Side-chain swaps in a nanobody against a DUF5655 protein

The target is a DUF5655 domain-containing protein from Bacteroidota.

Target sequence: MWTCPICAREFTATNQLHSCRERNLGDFLAGKSAHTVDLFDHLITEFLQLAPVKAYPTKSMIALGLKTNFAYVTQLGKNFIDVVFPFDEIYDDNLCFAKIKTVPGTNQHNHHFRMYLKEDINDEVRGFMRKSLEAES

Starting nanobody, numbered sequentially along the chain: QVQLVESGGGLVQSGDSLRLSCTASGRNLSLIIMGWYRQAPGKRRELVADIYGADGTSYADSVKGRFTISRDNTKDTVYLQMNSLKPEDTAVYYCNAYSIYDGVDYWGKGTQVTVSS

The two are predicted to dock like this:
Amino acid sequence: MWTCPICAREFTATNQLHSCRERNLGDFLAGKSAHTVDLFDHLITEFLQLAPVKAYPTKSMIALGLKTNFAYVTQLGKNFIDVVFPFDEIYDDNLCFAKIKTVPGTNQHNHHFRMYLKEDINDEVRGFMRKSLEAES
Amino acid sequence: QVQLVESGGGLVQSGDSLRLSCTASGRNLSLIIMGWYRQAPGKRRELVADIYGADGTSYADSVKGRFTISRDNTKDTVYLQMNSLKPEDTAVYYCNAYSIYDGVDYWGKGTQVTVSS
């Protein structure tokens, strides 16, 4: 467990990406549509079935973490949310990822999932959610 | 804000059992992770057990097989069943709730557990 020396918040991983300002998730979600907030809440509820994940708002996105950050909510749209899963392999035989983008010069492949409905988290997506948590155990 | 009230601590003999309870109250109880930590004199506070989702649990190695964390049907109350207690389990036990929306941990005042040899 790591305590940020600036804001005194506790995190599961050393040097966890977070906002040190008095910013909480409720403030970050303020002004978003009720549907979008409900999608976010559902995403977190699904992750909580698998592990005690935490959410860390930053200036532009919400990081999801255990020991390290394993996923990112990169956009809270009018009626959707975008979630990025960084993997060290390309998983392109699926129906759930809208695009996969490799970070130049690295083995990090950002898999982009756009969620419009709670049902968009199906067994395929849950499989990738479990995969994202494998390095955290 | 979340408030936590613990109960069930006390003085027992080695080999005895105790059951701790912790009830959460307040606003924004959505999406919280509850658990138990303990702190012995001169030591750092350490995770004992937590519970997440419907029935996901994790335990410190030192208590695995002896302690069981559980939650009632309302999910506002968690329990720590502590069996086969040892003098090394002597500590102040703290209920913890991490609020995902607030991005902070909340702590109870703690309850003393003392295990005599």
């Amino acid at each position: 467990m790591w305590t940020c020396p600036i804001c005194a918040r506790e995190f599961t991983a050393t040097n966890q990406l977070h906002s040190c300002r008095e910013r909480n998730l409720g403030d970050f979600l303020a002004g978003k549509s009720a549907h979008t907030v409900d999608l976010f809440d559902h995403l977190i509820t699904e992750f909580l079935q698998l592990a005690p994940v935490k959410a860390y708002p930053t200036k532009s996105m919400i990081a999801l973490g255990l020991k390290t950050n394993f996923a990112y909510v990169t956009q809270l749209g009018k009626n959707f949310i975008d979630v990025v899963f960084p993997f060290d392999e390309i998983y392109d035989d699926n129906l759930c990822f809208a695009k996969i983008k490799t970070v130049p010069g690295t083995n990090q492949h950002n898999h982009h999932f756009r969620m419009y409905l709670k049902e968009d988290i199906n067994d395929e997506v849950r499989g990738f959610m479990r995969k994202s948590l494998e390095a955290e155990s | 804000q979340v408030q936590l009230v613990e109960s069930g601590g006390g003085l027992v003999q080695s080999g005895d059992s105790l059951r701790l309870s912790c009830t959460a109250s307040g606003r924004n109880l959505s999406l919280i992770i509850m658990g138990w930590y303990r702190q012995a004199p001169g030591k750092r506070r350490e995770l004992v057990a937590d519970i997440y989702g419907a029935d996901g649990t994790s335990y410190a190695d030192s208590v695995k097989g002896r302690f069981t964390i559980s939650r009632d049907n309302t999910k506002d109350t968690v329990y720590l069943q502590m069996n086969s207690l040892k003098p090394e389990d002597t500590a102040v036990y703290y209920c913890n709730a991490y609020s995902i929306y607030d991005g902070v941990d909340y702590w109870g005042k703690g309850t003393q557990v003392t295990v005599s040899s």

All structures and binding outcomes here are computed predictions, not measurements.

When A54L is introduced into the starting design, predicted binding is left essentially unchanged. In the binder's CDR2, A54 hydrogen bonds through its backbone to target Q49. Leucine only grazes Q49, and binder Y101 loses a backbone hydrogen bond to target G26. The larger side chain appears to add nothing, so the starting design remains the current lead.

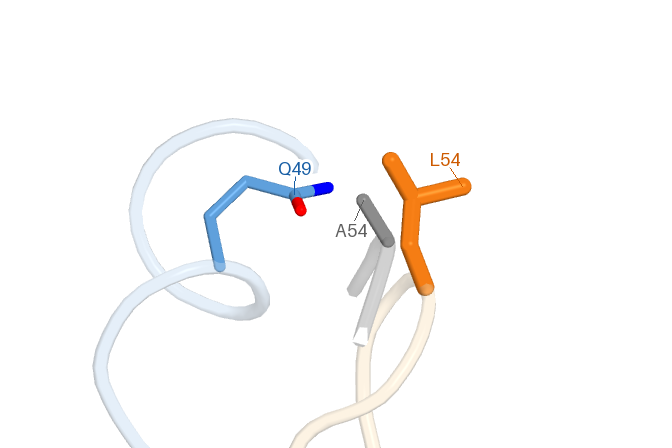
A54L beside target Q49, with the old side chain gray, the new one orange and the target blue. Dashes in these pictures mark polar contacts in a single prediction; the discussion ignores those that don't recur across predictions.

Compared with the current lead, the variant carrying I33W+Y101N shows a loss of predicted affinity. Binder I33, in CDR1, rests against target L48 and P52. Binder Y101, in CDR3, lies against target L25, G26, L29 and D41, hydrogen bonding to all but L29. The variant cannot be placed reliably on the target. Tryptophan may crowd its site, or asparagine may be too small to replace the ring.

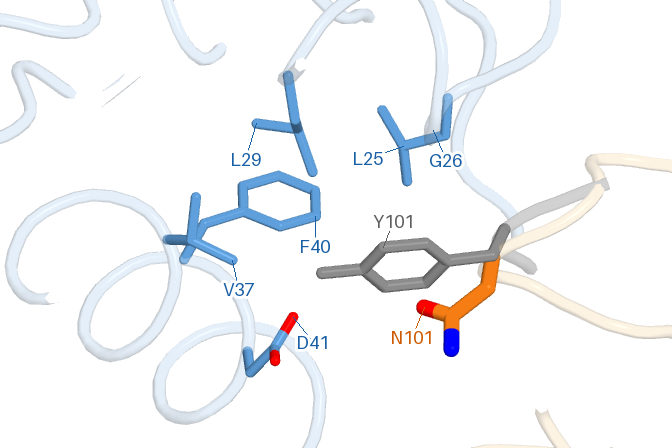
Y101N laid onto the earlier pose, with target L25, G26, L29, V37, F40 and D41.

Next is I33M, and predicted affinity worsens. Methionine keeps the hydrophobic character that suits target L48 and P52, but trades a branched side chain for a longer, more flexible one. No dependable complex emerges, so contacts cannot explain the loss.

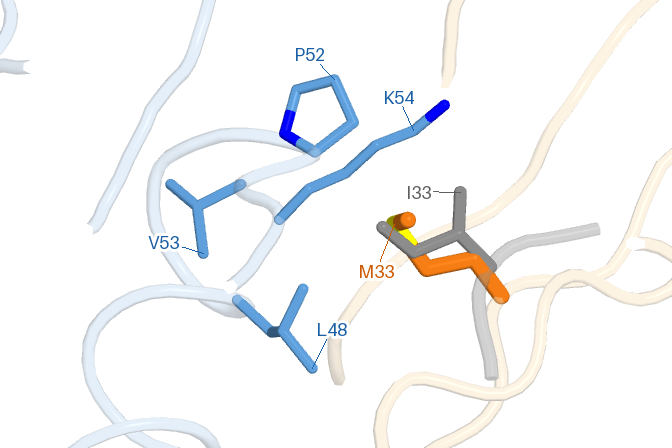
I33M with target L48, P52, V53 and K54.

When Y52W+G53D is introduced into CDR2, modelled binding is weakened. Binder Y52 leans on target A51 and P52, while binder G53 makes a backbone-to-backbone hydrogen bond with target L48. The variant's position is uncertain. Either the bigger ring or a charged side chain where the backbones meet could be responsible.

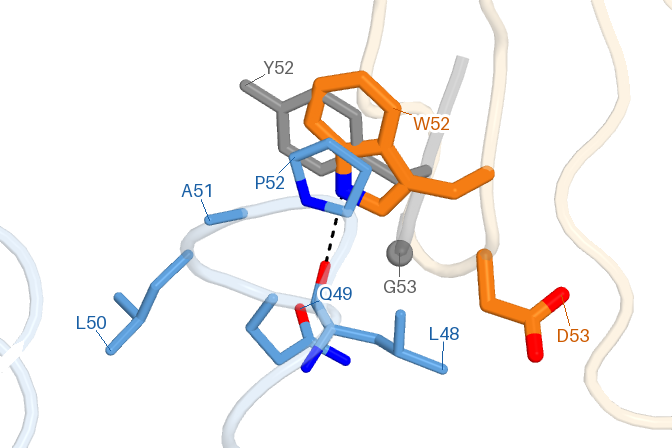
Y52W+G53D with target L48, Q49, L50, A51 and P52.

Against the current lead, the G103L variant shows lower predicted affinity. Binder G103, in CDR3, only brushes target R9, and the leucine version has no reliable placement. So faint a contact explains little, although glycine may permit a loop shape that leucine disfavors.

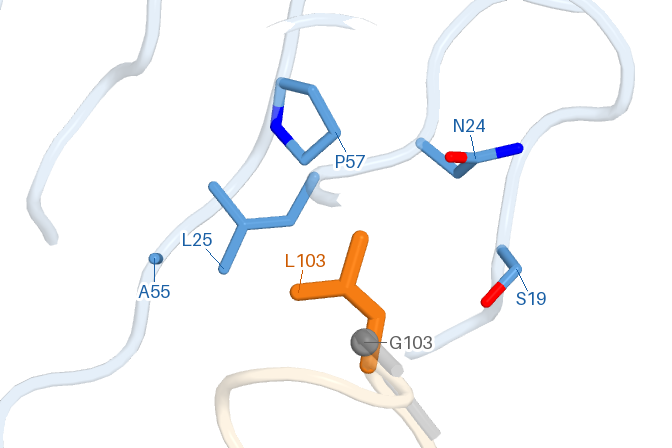
G103L with target S19, N24, L25, A55 and P57.

The next swap is I100F, and computed affinity falls. Binder I100, also in CDR3, nestles against I44 and L48 on a target helix. Phenylalanine is hydrophobic too, yet gives no trustworthy complex, which suggests that this patch is sensitive to size and shape.

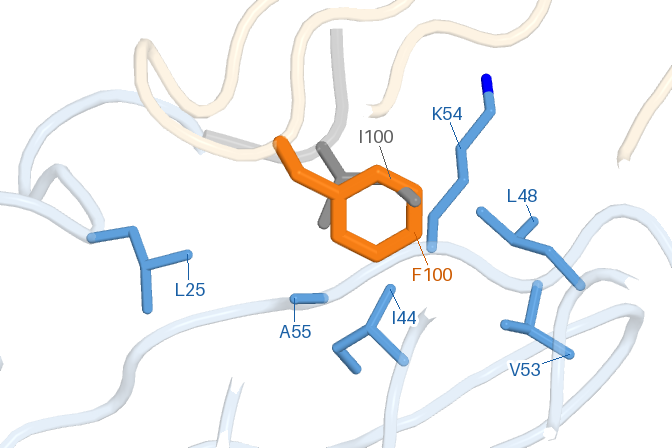
I100F with target L25, I44, L48, V53, K54 and A55.

When I33M+Y52R is introduced, predicted binding is greatly improved, and this variant becomes the current lead. Binder M33 touches target L48 and P52, as isoleucine does. Binder R52 keeps the tyrosine's contacts with target A51 and P52, and also lies along target L48 and hydrogen bonds to its backbone. The nanobody shifts: the backbones of its D55 and G56 gain hydrogen bonds to target Q49, while its Y101 loses the backbone bond to target G26.

Since I33M alone is unfavorable, Y52R makes the difference in this pair. Arginine plausibly fits because its long stem covers nonpolar surface while its tip donates hydrogen bonds to backbone carbonyls. Whether methionine helps once arginine is present is untested.

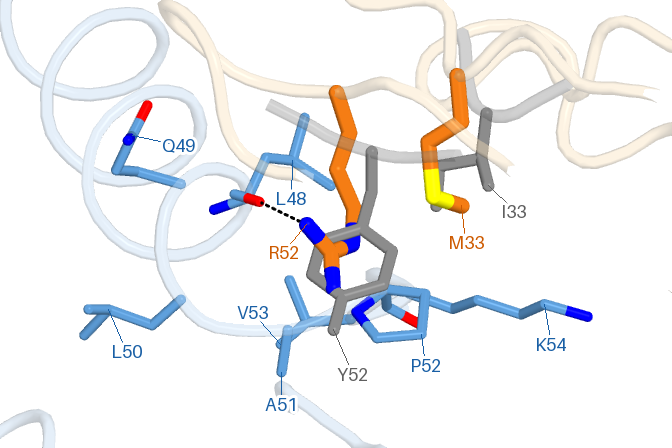
I33M+Y52R with the target stretch from L48 to K54.

Compared with this new lead, the binder carrying A54R shows a gain in predicted affinity. Binder R54 keeps the backbone hydrogen bond to target Q49, settles against that residue and forms a salt bridge with target E46. These additions appear to outweigh the nearby positive charge of target R126. Leucine, tried here in the starting design, offers length but no such charge pairing. A54R is carried forward with I33M+Y52R.

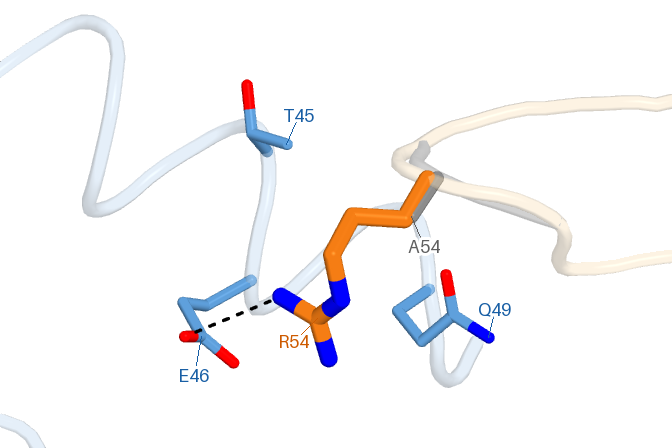
A54R with target T45, E46 and Q49.

Now take D50Y+G53V: predicted affinity drops sharply. In the current lead, binder D50 barely reaches target P52, and binder G53 now only skims target T45, L48 and Q49. The variant finds no convincing position. Both swaps add bulk near binder R52 and might disturb CDR2, but their effects cannot be separated.

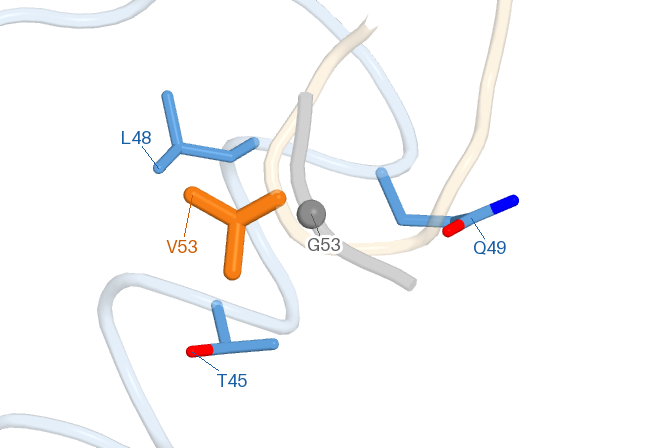
G53V laid onto the earlier pose, with target T45, L48 and Q49.

When R54K+Y101F is introduced, modelled binding is greatly weakened. Lysine keeps the positive charge facing target E46 but has a shorter reach and fewer hydrogen bond donors. Phenylalanine keeps the ring but lacks the hydroxyl that presumably bonds to target D41. With no reliable complex, either of these conservative swaps could account for the loss.

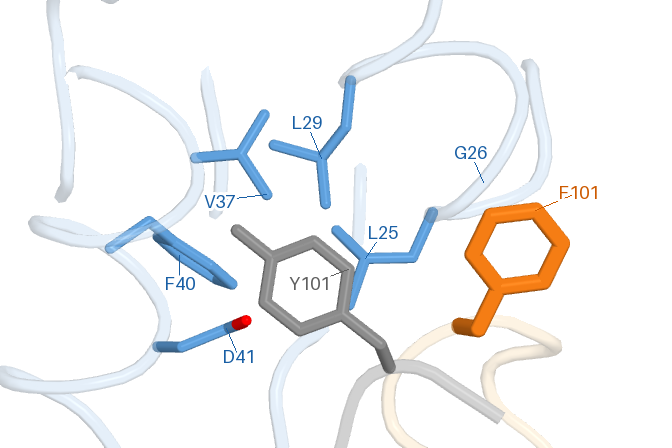
Y101F with target L25, G26, L29, V37, F40 and D41.

Relative to the current lead, the L31V+G53S variant shows a large loss of predicted affinity. Binder L31, in CDR1, sits against target D41 and I44, which the shorter valine may fail to reach. Serine adds a side chain where binder G53 passes close to the target helix. Both explanations are tentative, because the variant's placement is unresolved.

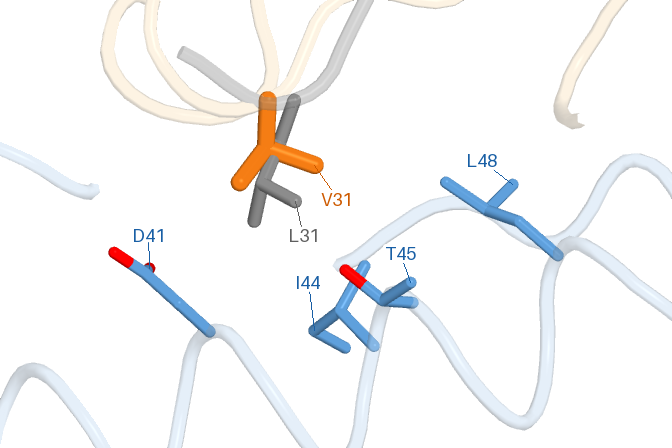
L31V with target D41, I44, T45 and L48.

Next comes R52L+G56I, and expected affinity is far worse. In the current lead, binder R52 hydrogen bonds to the backbones of target L48 and Q49, which a leucine side chain cannot do. Isoleucine adds a branched group where the backbone of binder G56 bonds to target Q49. No firm structure is predicted, and either swap could undo this network.

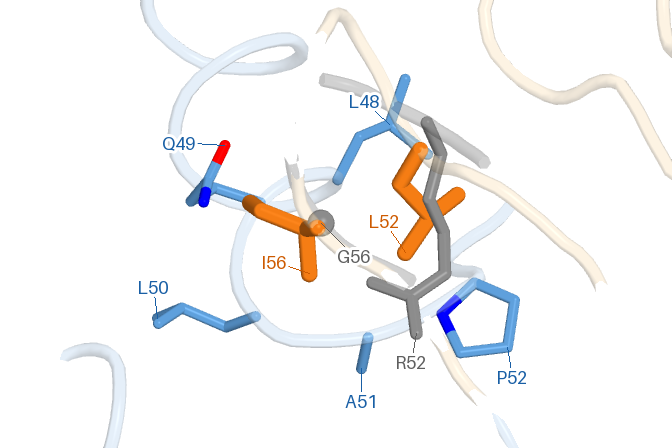
R52L+G56I laid onto the earlier pose, with target L48, Q49, L50, A51 and P52.

When G56N is introduced alone, predicted binding is much weaker. The binder can no longer be positioned with confidence, so the fate of its backbone bond to target Q49 is unknown. This swap isolates position 56 and suggests that the loop needs glycine's small size or backbone freedom there.

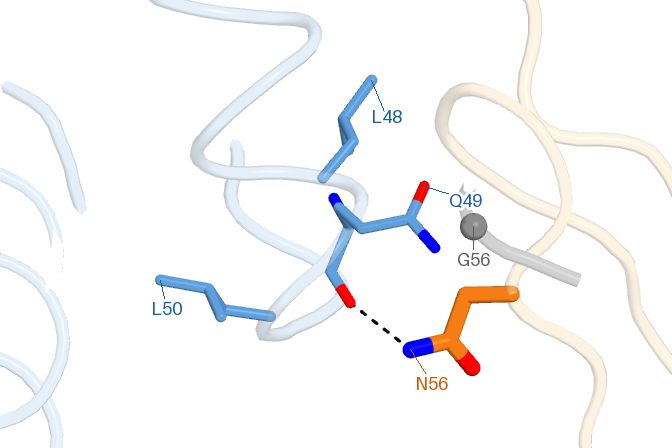
G56N with target L48, Q49 and L50.

Compared with the current lead, the binder carrying D50H+Y101W shows a steep loss of computed affinity. Binder H50 rests against target P52, which aspartate hardly reaches. Binder W101 keeps contact with target L25, G26 and L29, adds V37 and gains a backbone hydrogen bond with L25. However, it gives up both the packing and the hydrogen bond with target D41. That loss may outweigh the new contacts, though histidine could also carry a cost.

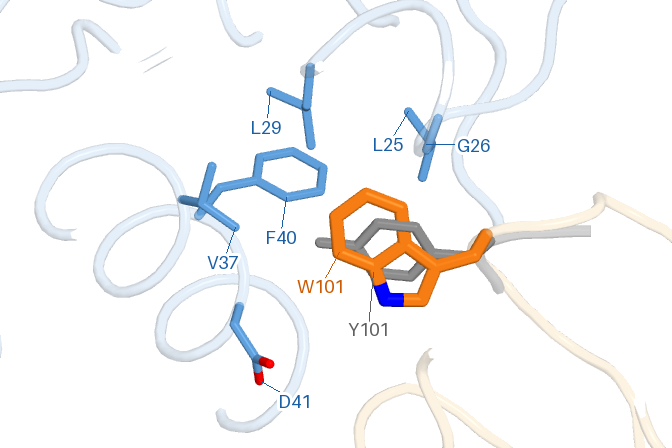
Y101W with target L25, G26, L29, V37, F40 and D41.

Consider G56D: predicted affinity falls a long way. Aspartate replaces the glycine whose backbone bonds to target Q49, and no dependable complex results. Because neutral asparagine also fares badly, the likelier cause is the loss of glycine rather than the added charge.

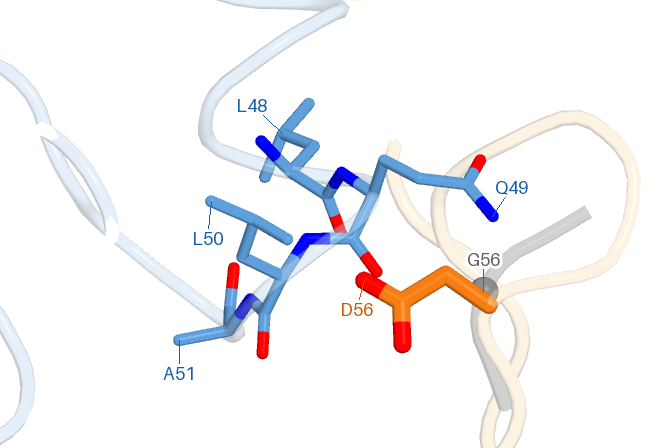
G56D laid onto the earlier pose, with target L48, Q49, L50 and A51.

The best design overall carries I33M+Y52R+A54R. It is predicted to bind far better than the starting nanobody, and its interface is modelled with confidence.

Final sequence: QVQLVESGGGLVQSGDSLRLSCTASGRNLSLIMMGWYRQAPGKRRELVADIRGRDGTSYADSVKGRFTISRDNTKDTVYLQMNSLKPEDTAVYYCNAYSIYDGVDYWGKGTQVTVSS

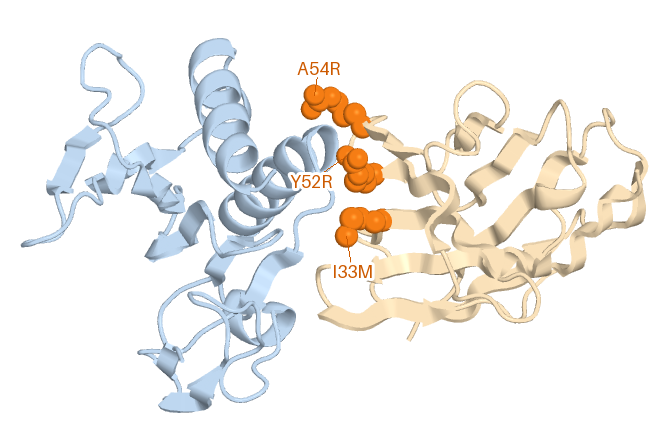
The final complex, with the target pale blue, the binder pale orange and the side chains from I33M+Y52R+A54R as orange spheres.

The predictions favor a binder whose CDR2 grips the end of the target helix around L48 and Q49. Arginine at binder position 52 bonds to the target backbone there, and arginine at 54 pairs with target E46. The backbones of binder R54, D55 and G56 all bond to target Q49, as does the D55 side chain. Glycine is favored at 56 and is the safer choice at 53, although that position is only ever changed alongside another.

Beside this polar network, the favored design keeps medium-sized hydrophobic side chains at binder positions 31, 33 and 100, which together cover target I44, L48 and P52. Binder Y98, never varied, rests on target K54, and binder Y101 supplies both a ring for target L25, G26 and L29 and a hydrogen bond to target D41. The predictions argue against phenylalanine at binder position 100, leucine at 103 and replacing G56. Less directly, from paired swaps, they also discourage giving up the polar contacts of binder R52, R54 or Y101.